Designing a nanobody against ribosomal protein uL23

A helical phenylalanine, flanked by a methionine and a glutamine, marks the site considered here on large ribosomal subunit protein uL23 from an unclassified Mycoplasmatales bacterium. The binder is a 124-residue nanobody, numbered sequentially rather than by an antibody scheme. All structures and binding outcomes here are computed, with none measured in the lab.

Target sequence: MIIQKPILSEKSKLIHQNNNNVYSFYVLPSANKYQIKDALQKMFQVKIKKIRTSRQKPVLQKTKYLQKLPGKIYTKPSKKAFIELSSGQKLPNIFQE

Starting nanobody: QVQLVESGGSLVQPGGSLRLSCAASGRTSSIYFIGWFRQAPGKEREFVAAIIWGGNITNYADSAKGRFTLSRDNTKNTVYLQMNSLKPDDTAVYYCAAQTNLYYPGVAEGYDYWGQGTQVTVSS

Predicted complex (target, then binder):
């Protein structure tokens, strides 16, 4: 599924303090911003004014249990989407926390 | 974790109206959508309508648009399905369901908690 879950970090809370129209989601890394926008508008029946995406590239993991494994172990790729809804539209609090 | 109790099903005449209730309890803060589904004898369960928990965003099946309305009582953790202009082919057991992992609201497989159902019968 393109839309995976809302982002409820302390950084997300700070972004929302002055604009309750802005929401963040983890999304499928292979999805482009147009696919993400379409999925969110259909799911929530809202109009998205702005969308930005940020992709977290895989990084090398170090773990003591895995030091004996051949090769390198990387984190999963992830993508975040940041949306601004058109004025007068809000999602419930579960999406802000 | 989430419990759902439907009520309000009854026998009504064609053209009549009926209001179903779905009372949610337990960890209701985890709910994304509450949906209504129905199943007639010998048929597959089908989507009727869904409402976002804590808001007014609604999704309706084509068969429900213009006739059925979802609403929510914020003080009672209850969702209502107002059914107007009822037809004999609306006869079914109506199920309330809750989605606690975000998914498309019209897809039954996205709902992880289900009520026991309430019978609606529309006949002359």
């Amino acid at each position: 599924m393109i839309i995976q879950k809302p982002i409820l970090s302390e950084k997300s809370k700070l972004i929302h303090q002055n604009n309750n129209n802005v929401y963040s989601f983890y999304v499928l890394p292979s999805a482009n911003k147009y696919q993400i926008k379409d999925a969110l508008q259909k799911m929530f029946q809202v109009k998205i004014k702005k969308i930005r995406t940020s992709r977290q590239k895989p990084v090398l993991q170090k773990t003591k249990y895995l030091q004996k494994l051949p090769g390198k172990i990387y984190t999963k790729p992830s993508k975040k989407a940041f949306i601004e809804l058109s004025s007068g539209q809000k999602l419930p609090n579960i999406f802000q926390e | 974790q989430v419990q759902l109790v439907e009520s309000g099903g009854s026998l009504v005449q064609p053209g009549g109206s009926l209001r179903l209730s779905c009372a949610a309890s337990g960890r209701t803060s985890s709910i994304y959508f509450i949906g209504w589904f129905r199943q007639a004898p010998g048929k597959e369960r089908e989507f009727v309508a869904a409402i976002i928990w804590g808001g007014n965003i609604t999704n309706y099946a084509d068969s429900a648009k213009g006739r059925f309305t979802l609403s929510r009582d914020n003080t009672k953790n209850t969702v209502y399905l107002q059914m107007n202009s009822l037809k004999p082919d609306d006869t079914a057991v109506y199920y309330c369901a809750a989605q606690t992992n975000l998914y498309y609201p019209g897809v039954a497989e996205g709902y992880d908690y289900w009520g026991q159902g309430t019978q609606v019968t529309v006949s002359s």

In the starting model, the target's phenylalanine, F44, meets all three binding loops: F33 of CDR1, I52 and I57 of CDR2, and L102 of CDR3. Each design below changes the parent, meaning the best nanobody so far, and is compared with it.

1. The S30Y variant is predicted to keep its affinity. This CDR1 position only grazes the target's I94, whether serine or tyrosine, so the added ring appears to find little to bury. The starting nanobody remains the parent.

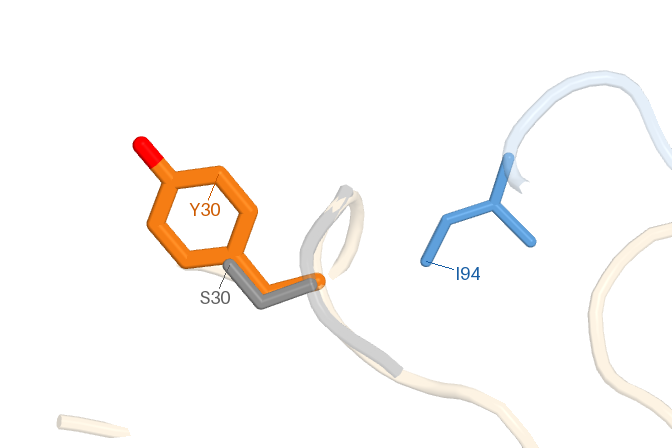
S30Y near target I94, with the old side chain gray, the new one orange and target residues blue. Each close-up shows one of several predicted models, with close polar atoms joined by dashes; the discussion ignores those that don't recur across predictions.

2. With Y32W, I52W, N59Y and L102W, predicted binding deteriorates sharply. In the parent, Y32 lies against target P6, I94 and F95, I52 against F44, P92 and F95, and L102 against M43, F44 and F95, while N59 hydrogen-bonds to Q45. The variant has no reliable docked structure. Larger rings may crowd an already fitted surface, but no single change can be blamed.

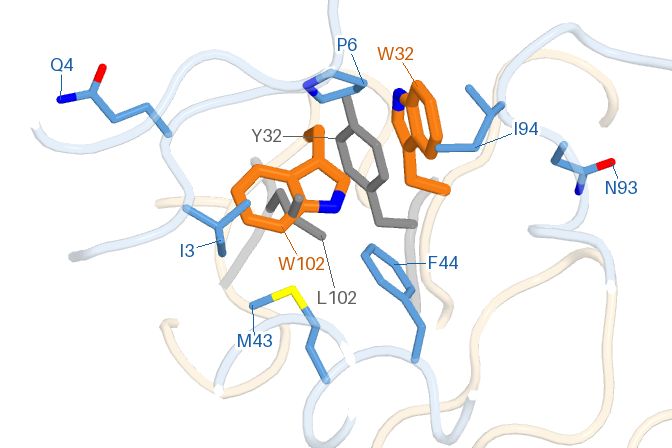
L102W and Y32W, with target P6, M43, F44 and I94.

3. After I31L and N59D, the binder shows a large loss in predicted affinity. I31 in CDR1 hardly reaches target I94, whereas N59 in CDR2 bonds to Q45. Aspartate keeps asparagine's shape but adds a charge and cannot donate a side-chain hydrogen bond. That makes N59D the likelier culprit, though the changes come together and the variant's placement is uncertain.

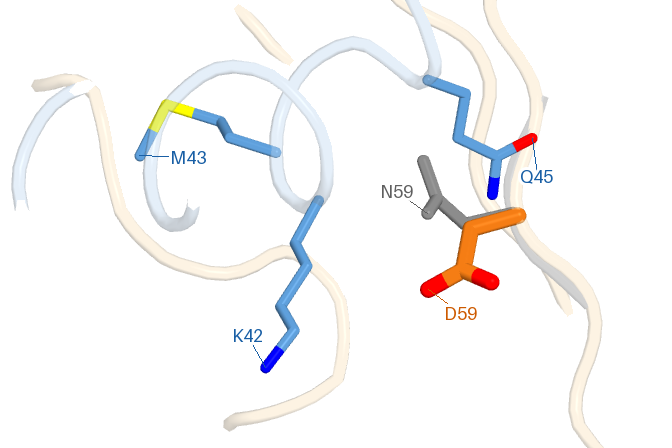
N59D laid onto the parent's pose, with target K42, M43 and Q45.

4. Judged against the parent, G55D confers much weaker predicted binding. G55 in CDR2 just brushes target P92, and with aspartate the model finds no convincing complex. A short, charged side chain is plausibly a poor neighbor for the nonpolar proline ring.

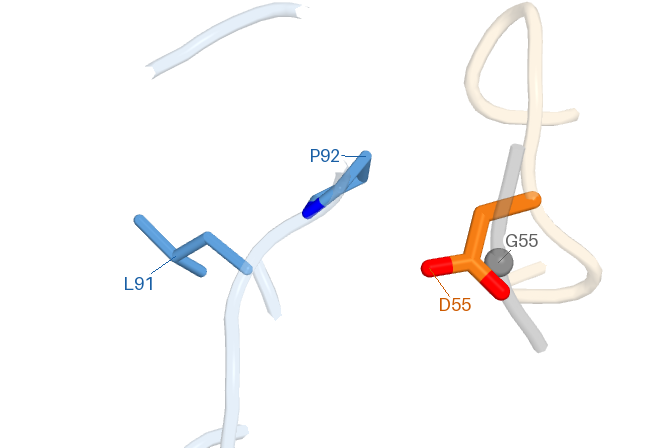
G55D beside target L91 and P92.

5. The variant with F33D and Y103F is predicted to lose much of its affinity and no longer docks reliably. The parent's F33 covers target M43 and F44, and Y103 in CDR3 rests on M1. Putting a carboxylate against a hydrophobic patch seems costlier than removing a tyrosine hydroxyl, but the effects are not separated.

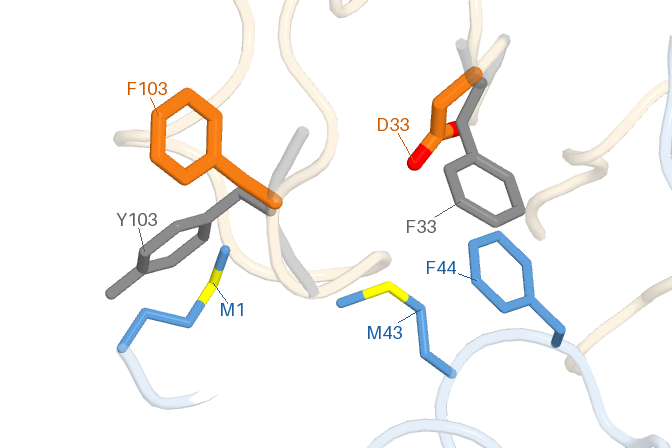
Y103F and F33D laid onto the parent's pose, with target M1, M43 and F44.

6. With Y32W, G54E, N59G and L102H, modelled binding falls steeply. These changes enlarge the ring beside target P6, add a charge near P92, delete the amide that bonds to Q45, and put a polar ring where leucine meets F44. Any could hurt, and there is no trustworthy structure to decide among them.

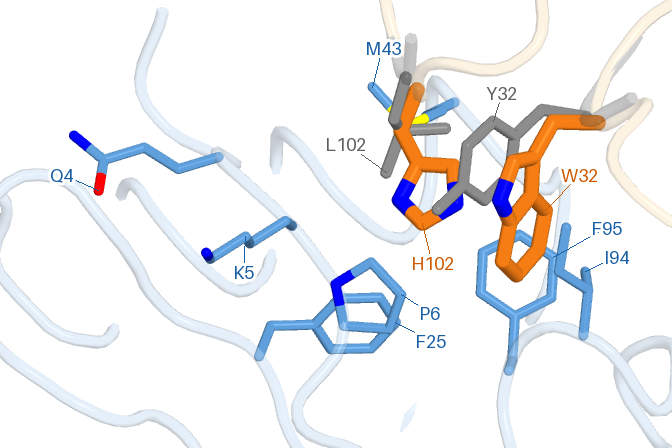
L102H and Y32W laid onto the parent's pose, with target P6, M43, I94 and F95.

7. After I57N, the binder shows a gain in predicted affinity. In CDR2, isoleucine lies against target F44 and Q45, whereas asparagine hydrogen-bonds to the F44 backbone. Elsewhere, the binder's N59 gains a bond to the backbone of target M43, and Y104 gains one to that of I2. Backbone carbonyls at the end of a helix often lack partners, which may explain why an amide suits this spot. This design becomes the parent.

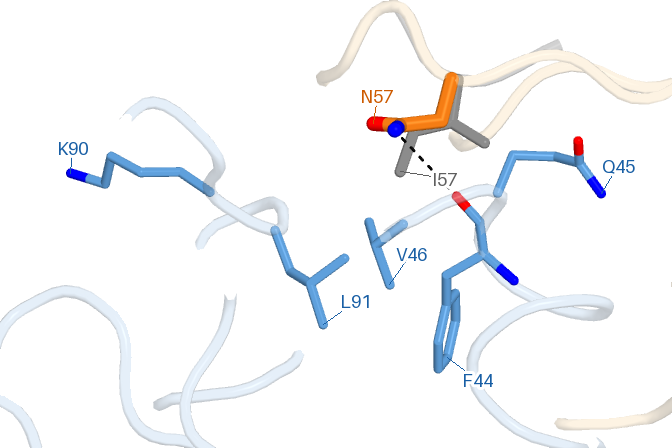
I57N with target F44, Q45 and V46.

8. Judged against the new parent, I52L with G55M confers improved predicted binding. L52 keeps isoleucine's contacts with target F44 and P92, though not F95 in this model. Where glycine scarcely meets P92, M55 stretches along K90, L91 and P92. This added nonpolar contact is an appealing explanation, but neither change is tested alone. Both are carried forward.

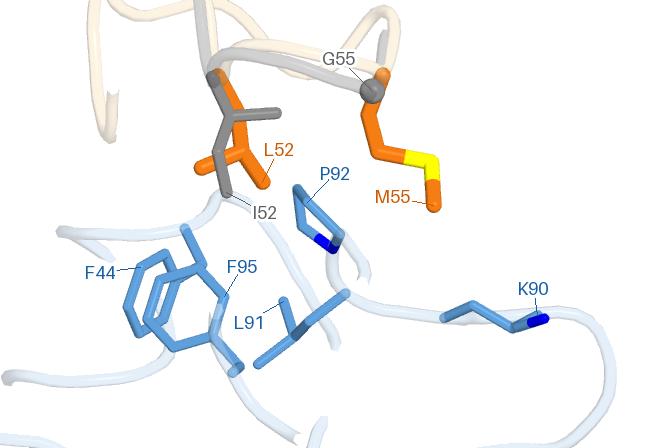
I52L and G55M with target F44, K90, L91, P92 and F95.

9. The L52A variant suffers a large predicted loss of affinity, and its docking is unreliable. Leucine reaches both F44 and P92 on the target. Alanine's lone methyl group probably leaves a gap between them.

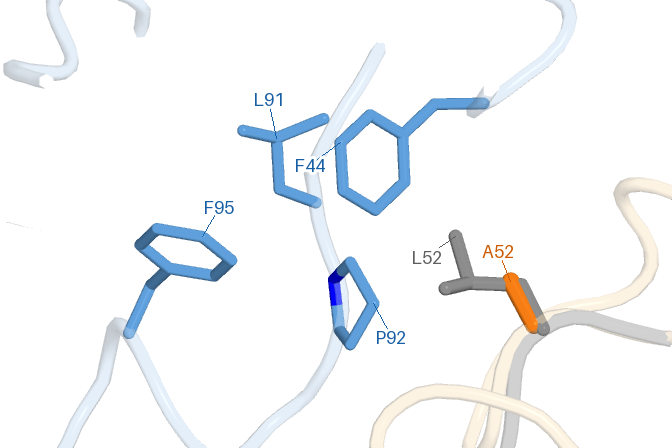
L52A with target F44, P92 and F95.

10. With S29D, S30K, M55I and N59Q, predicted binding deteriorates. Positions 29 and 30 stay at the fringe, near target I94. The shorter, branched I55 keeps L91 and P92 but loses K90. Q59 still bonds to the M43 backbone and lies against Q45, but loses the hydrogen bond to Q45. The binder's N57 and Y104 also lose their bonds to the Q45 and I2 backbones. The decline may reflect several small losses together.

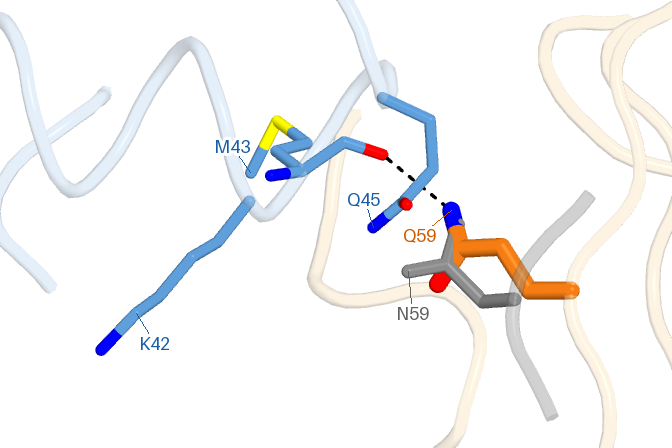
N59Q with target K42, M43 and Q45.

11. After L52W and N59Q, predicted affinity drops far below the parent's, with no dependable binding geometry. Tryptophan may be too bulky for leucine's place against target F44 and P92, and glutamine may disturb the bonding to M43 and Q45. Design 10 still docks with N59Q, which points suspicion toward L52W without proving it.

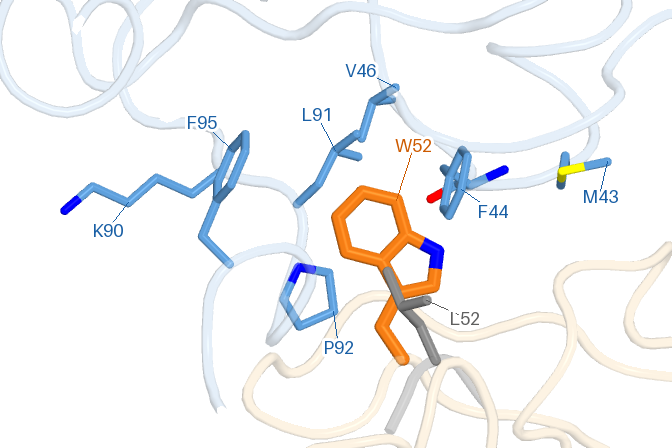
L52W with target F44, P92 and F95.

12. Judged against the parent, F33M confers greatly diminished predicted binding, and the model cannot place the variant with confidence. Methionine is hydrophobic too, so that property alone seems insufficient. Target M43 and F44 may need the broad, rigid face of a phenyl ring.

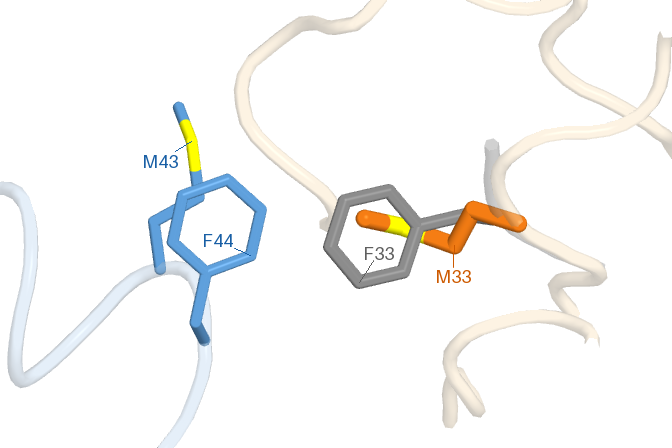
F33M laid onto the parent's pose, with target M43 and F44.

13. The Y104R variant is predicted to lose affinity heavily. In CDR3, Y104 lies against target M1 and M43 and bonds to the I2 backbone, while arginine yields no credible complex. Its positive charge may be unwelcome near the amino terminus of a lysine-rich target.

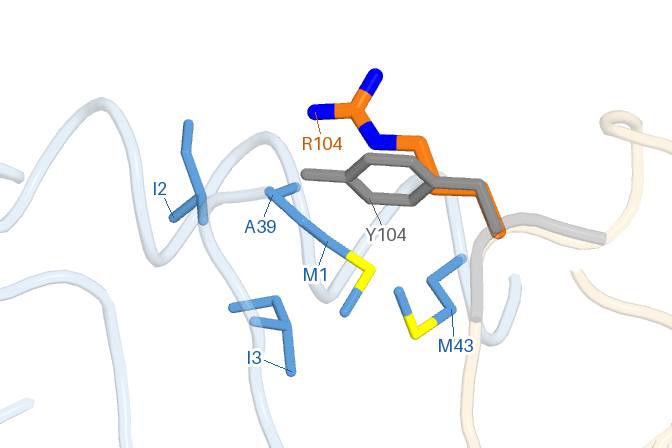
Y104R with target M1, I2 and M43.

14. With T58L and N59R, computed binding deteriorates severely and docking becomes uncertain. T58 makes only glancing contact with target Q45, but N59 bonds to both Q45 and the M43 backbone. A long, charged arginine is unlikely to reproduce that geometry, although T58L may contribute.

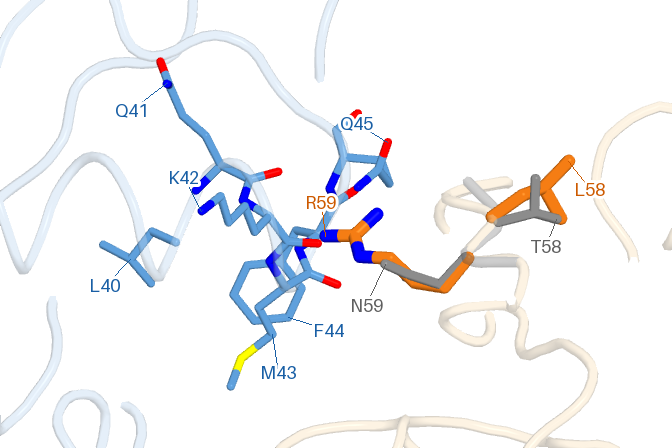
N59R and T58L laid onto the parent's pose, with target K42, M43 and Q45.

15. After F33Y, N57A, Y103G and Y104P, the binder shows a major loss in predicted affinity. The changes add a hydroxyl near target M43 and F44, remove the amide bonded to the F44 and Q45 backbone, and strip away both rings resting on M1. Glycine and proline could also reshape CDR3. No reliable structure emerges, and the cause stays unresolved.

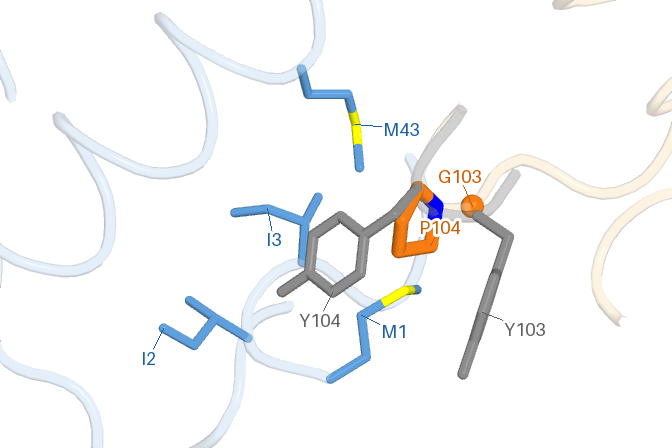
Y104P and Y103G laid onto the parent's pose, with target M1, I2 and M43.

16. Judged against the parent, S30R, N101H, Y104E and D112N together confer improved predicted binding. R30 remains marginal to target I94, and CDR3 positions 101 and 112 have no lasting target contact before or after. E104 keeps M1 but gives up M43 and the bond to I2, and the binder's P105 also leaves M43. These contacts do not explain the gain. A negative charge at 104 would fit the contrast with arginine in design 13, but this change is not isolated. All four are carried forward.

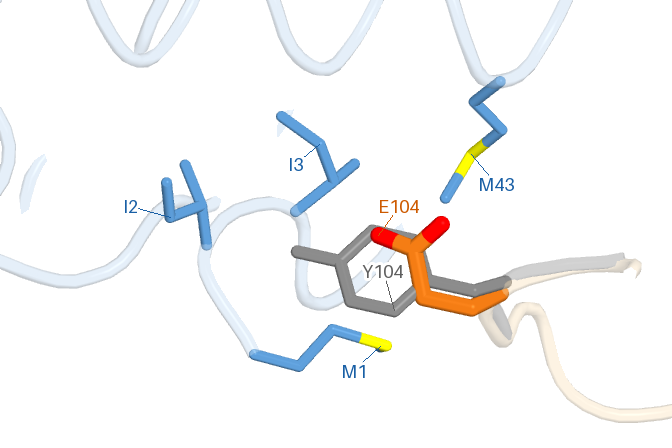
Y104E with target M1, I2 and M43.

17. The Y32L variant is predicted to lose affinity. Leucine retains target I94 and F95 but misses P6, and the binder's P105 regains M43 without making up the difference. Tyrosine's longer reach apparently helps bridge the two ends of the target chain. The parent is kept.

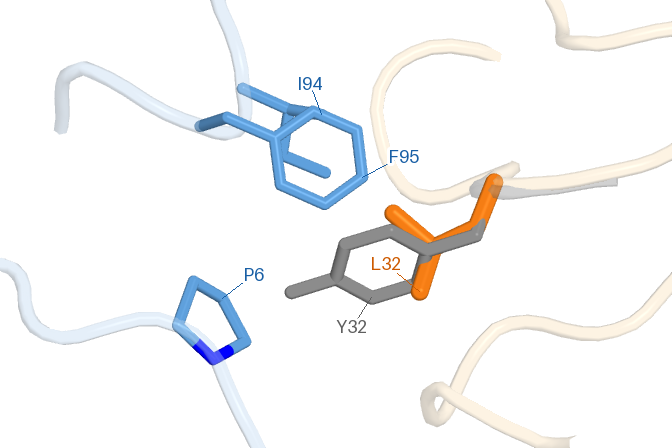
Y32L with target P6, I94 and F95.

The best nanobody is design 16, which carries S30R, I52L, G55M, I57N, N101H, Y104E and D112N. Its predicted binding is far better than the starting nanobody's, and its interface is modelled with confidence.

Final nanobody: QVQLVESGGSLVQPGGSLRLSCAASGRTSRIYFIGWFRQAPGKEREFVAAILWGMNNTNYADSAKGRFTLSRDNTKNTVYLQMNSLKPDDTAVYYCAAQTHLYEPGVAEGYNYWGQGTQVTVSS

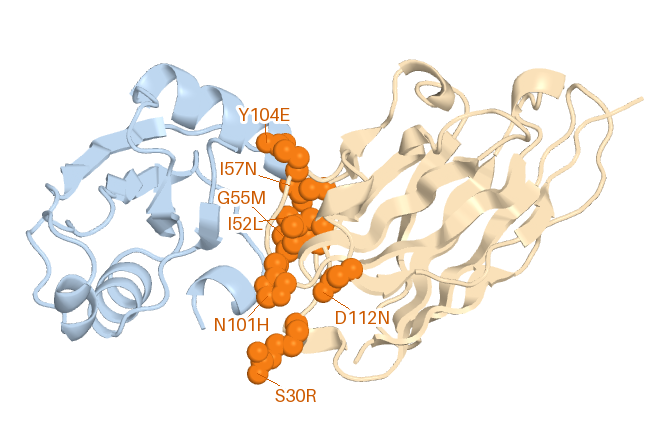
The final complex, with the target pale blue, the binder pale orange and side chains that differ from the start as orange spheres.

The predictions favor a closely fitted hydrophobic cover over target M43, F44, P92 and F95. On the binder, that means phenylalanine at 33, a medium aliphatic side chain such as leucine at 52, and tyrosine at 32 to span P6, I94 and F95. L102 contacts P6, F25, M43, F44 and F95 in the final model, though it is never changed alone. At the edges, the predictions favor asparagines at 57 and 59 for the backbone around F44 and for Q45, and methionine at 55 along K90 and P92. Y103 and E104 meet M1, while position 30 appears tolerant.

The models argue against alanine at 52, methionine at 33, leucine at 32, aspartate at 55 and arginine at 104. Tryptophans in the hydrophobic center and replacements for N59 also look risky, although that evidence comes only from combined changes.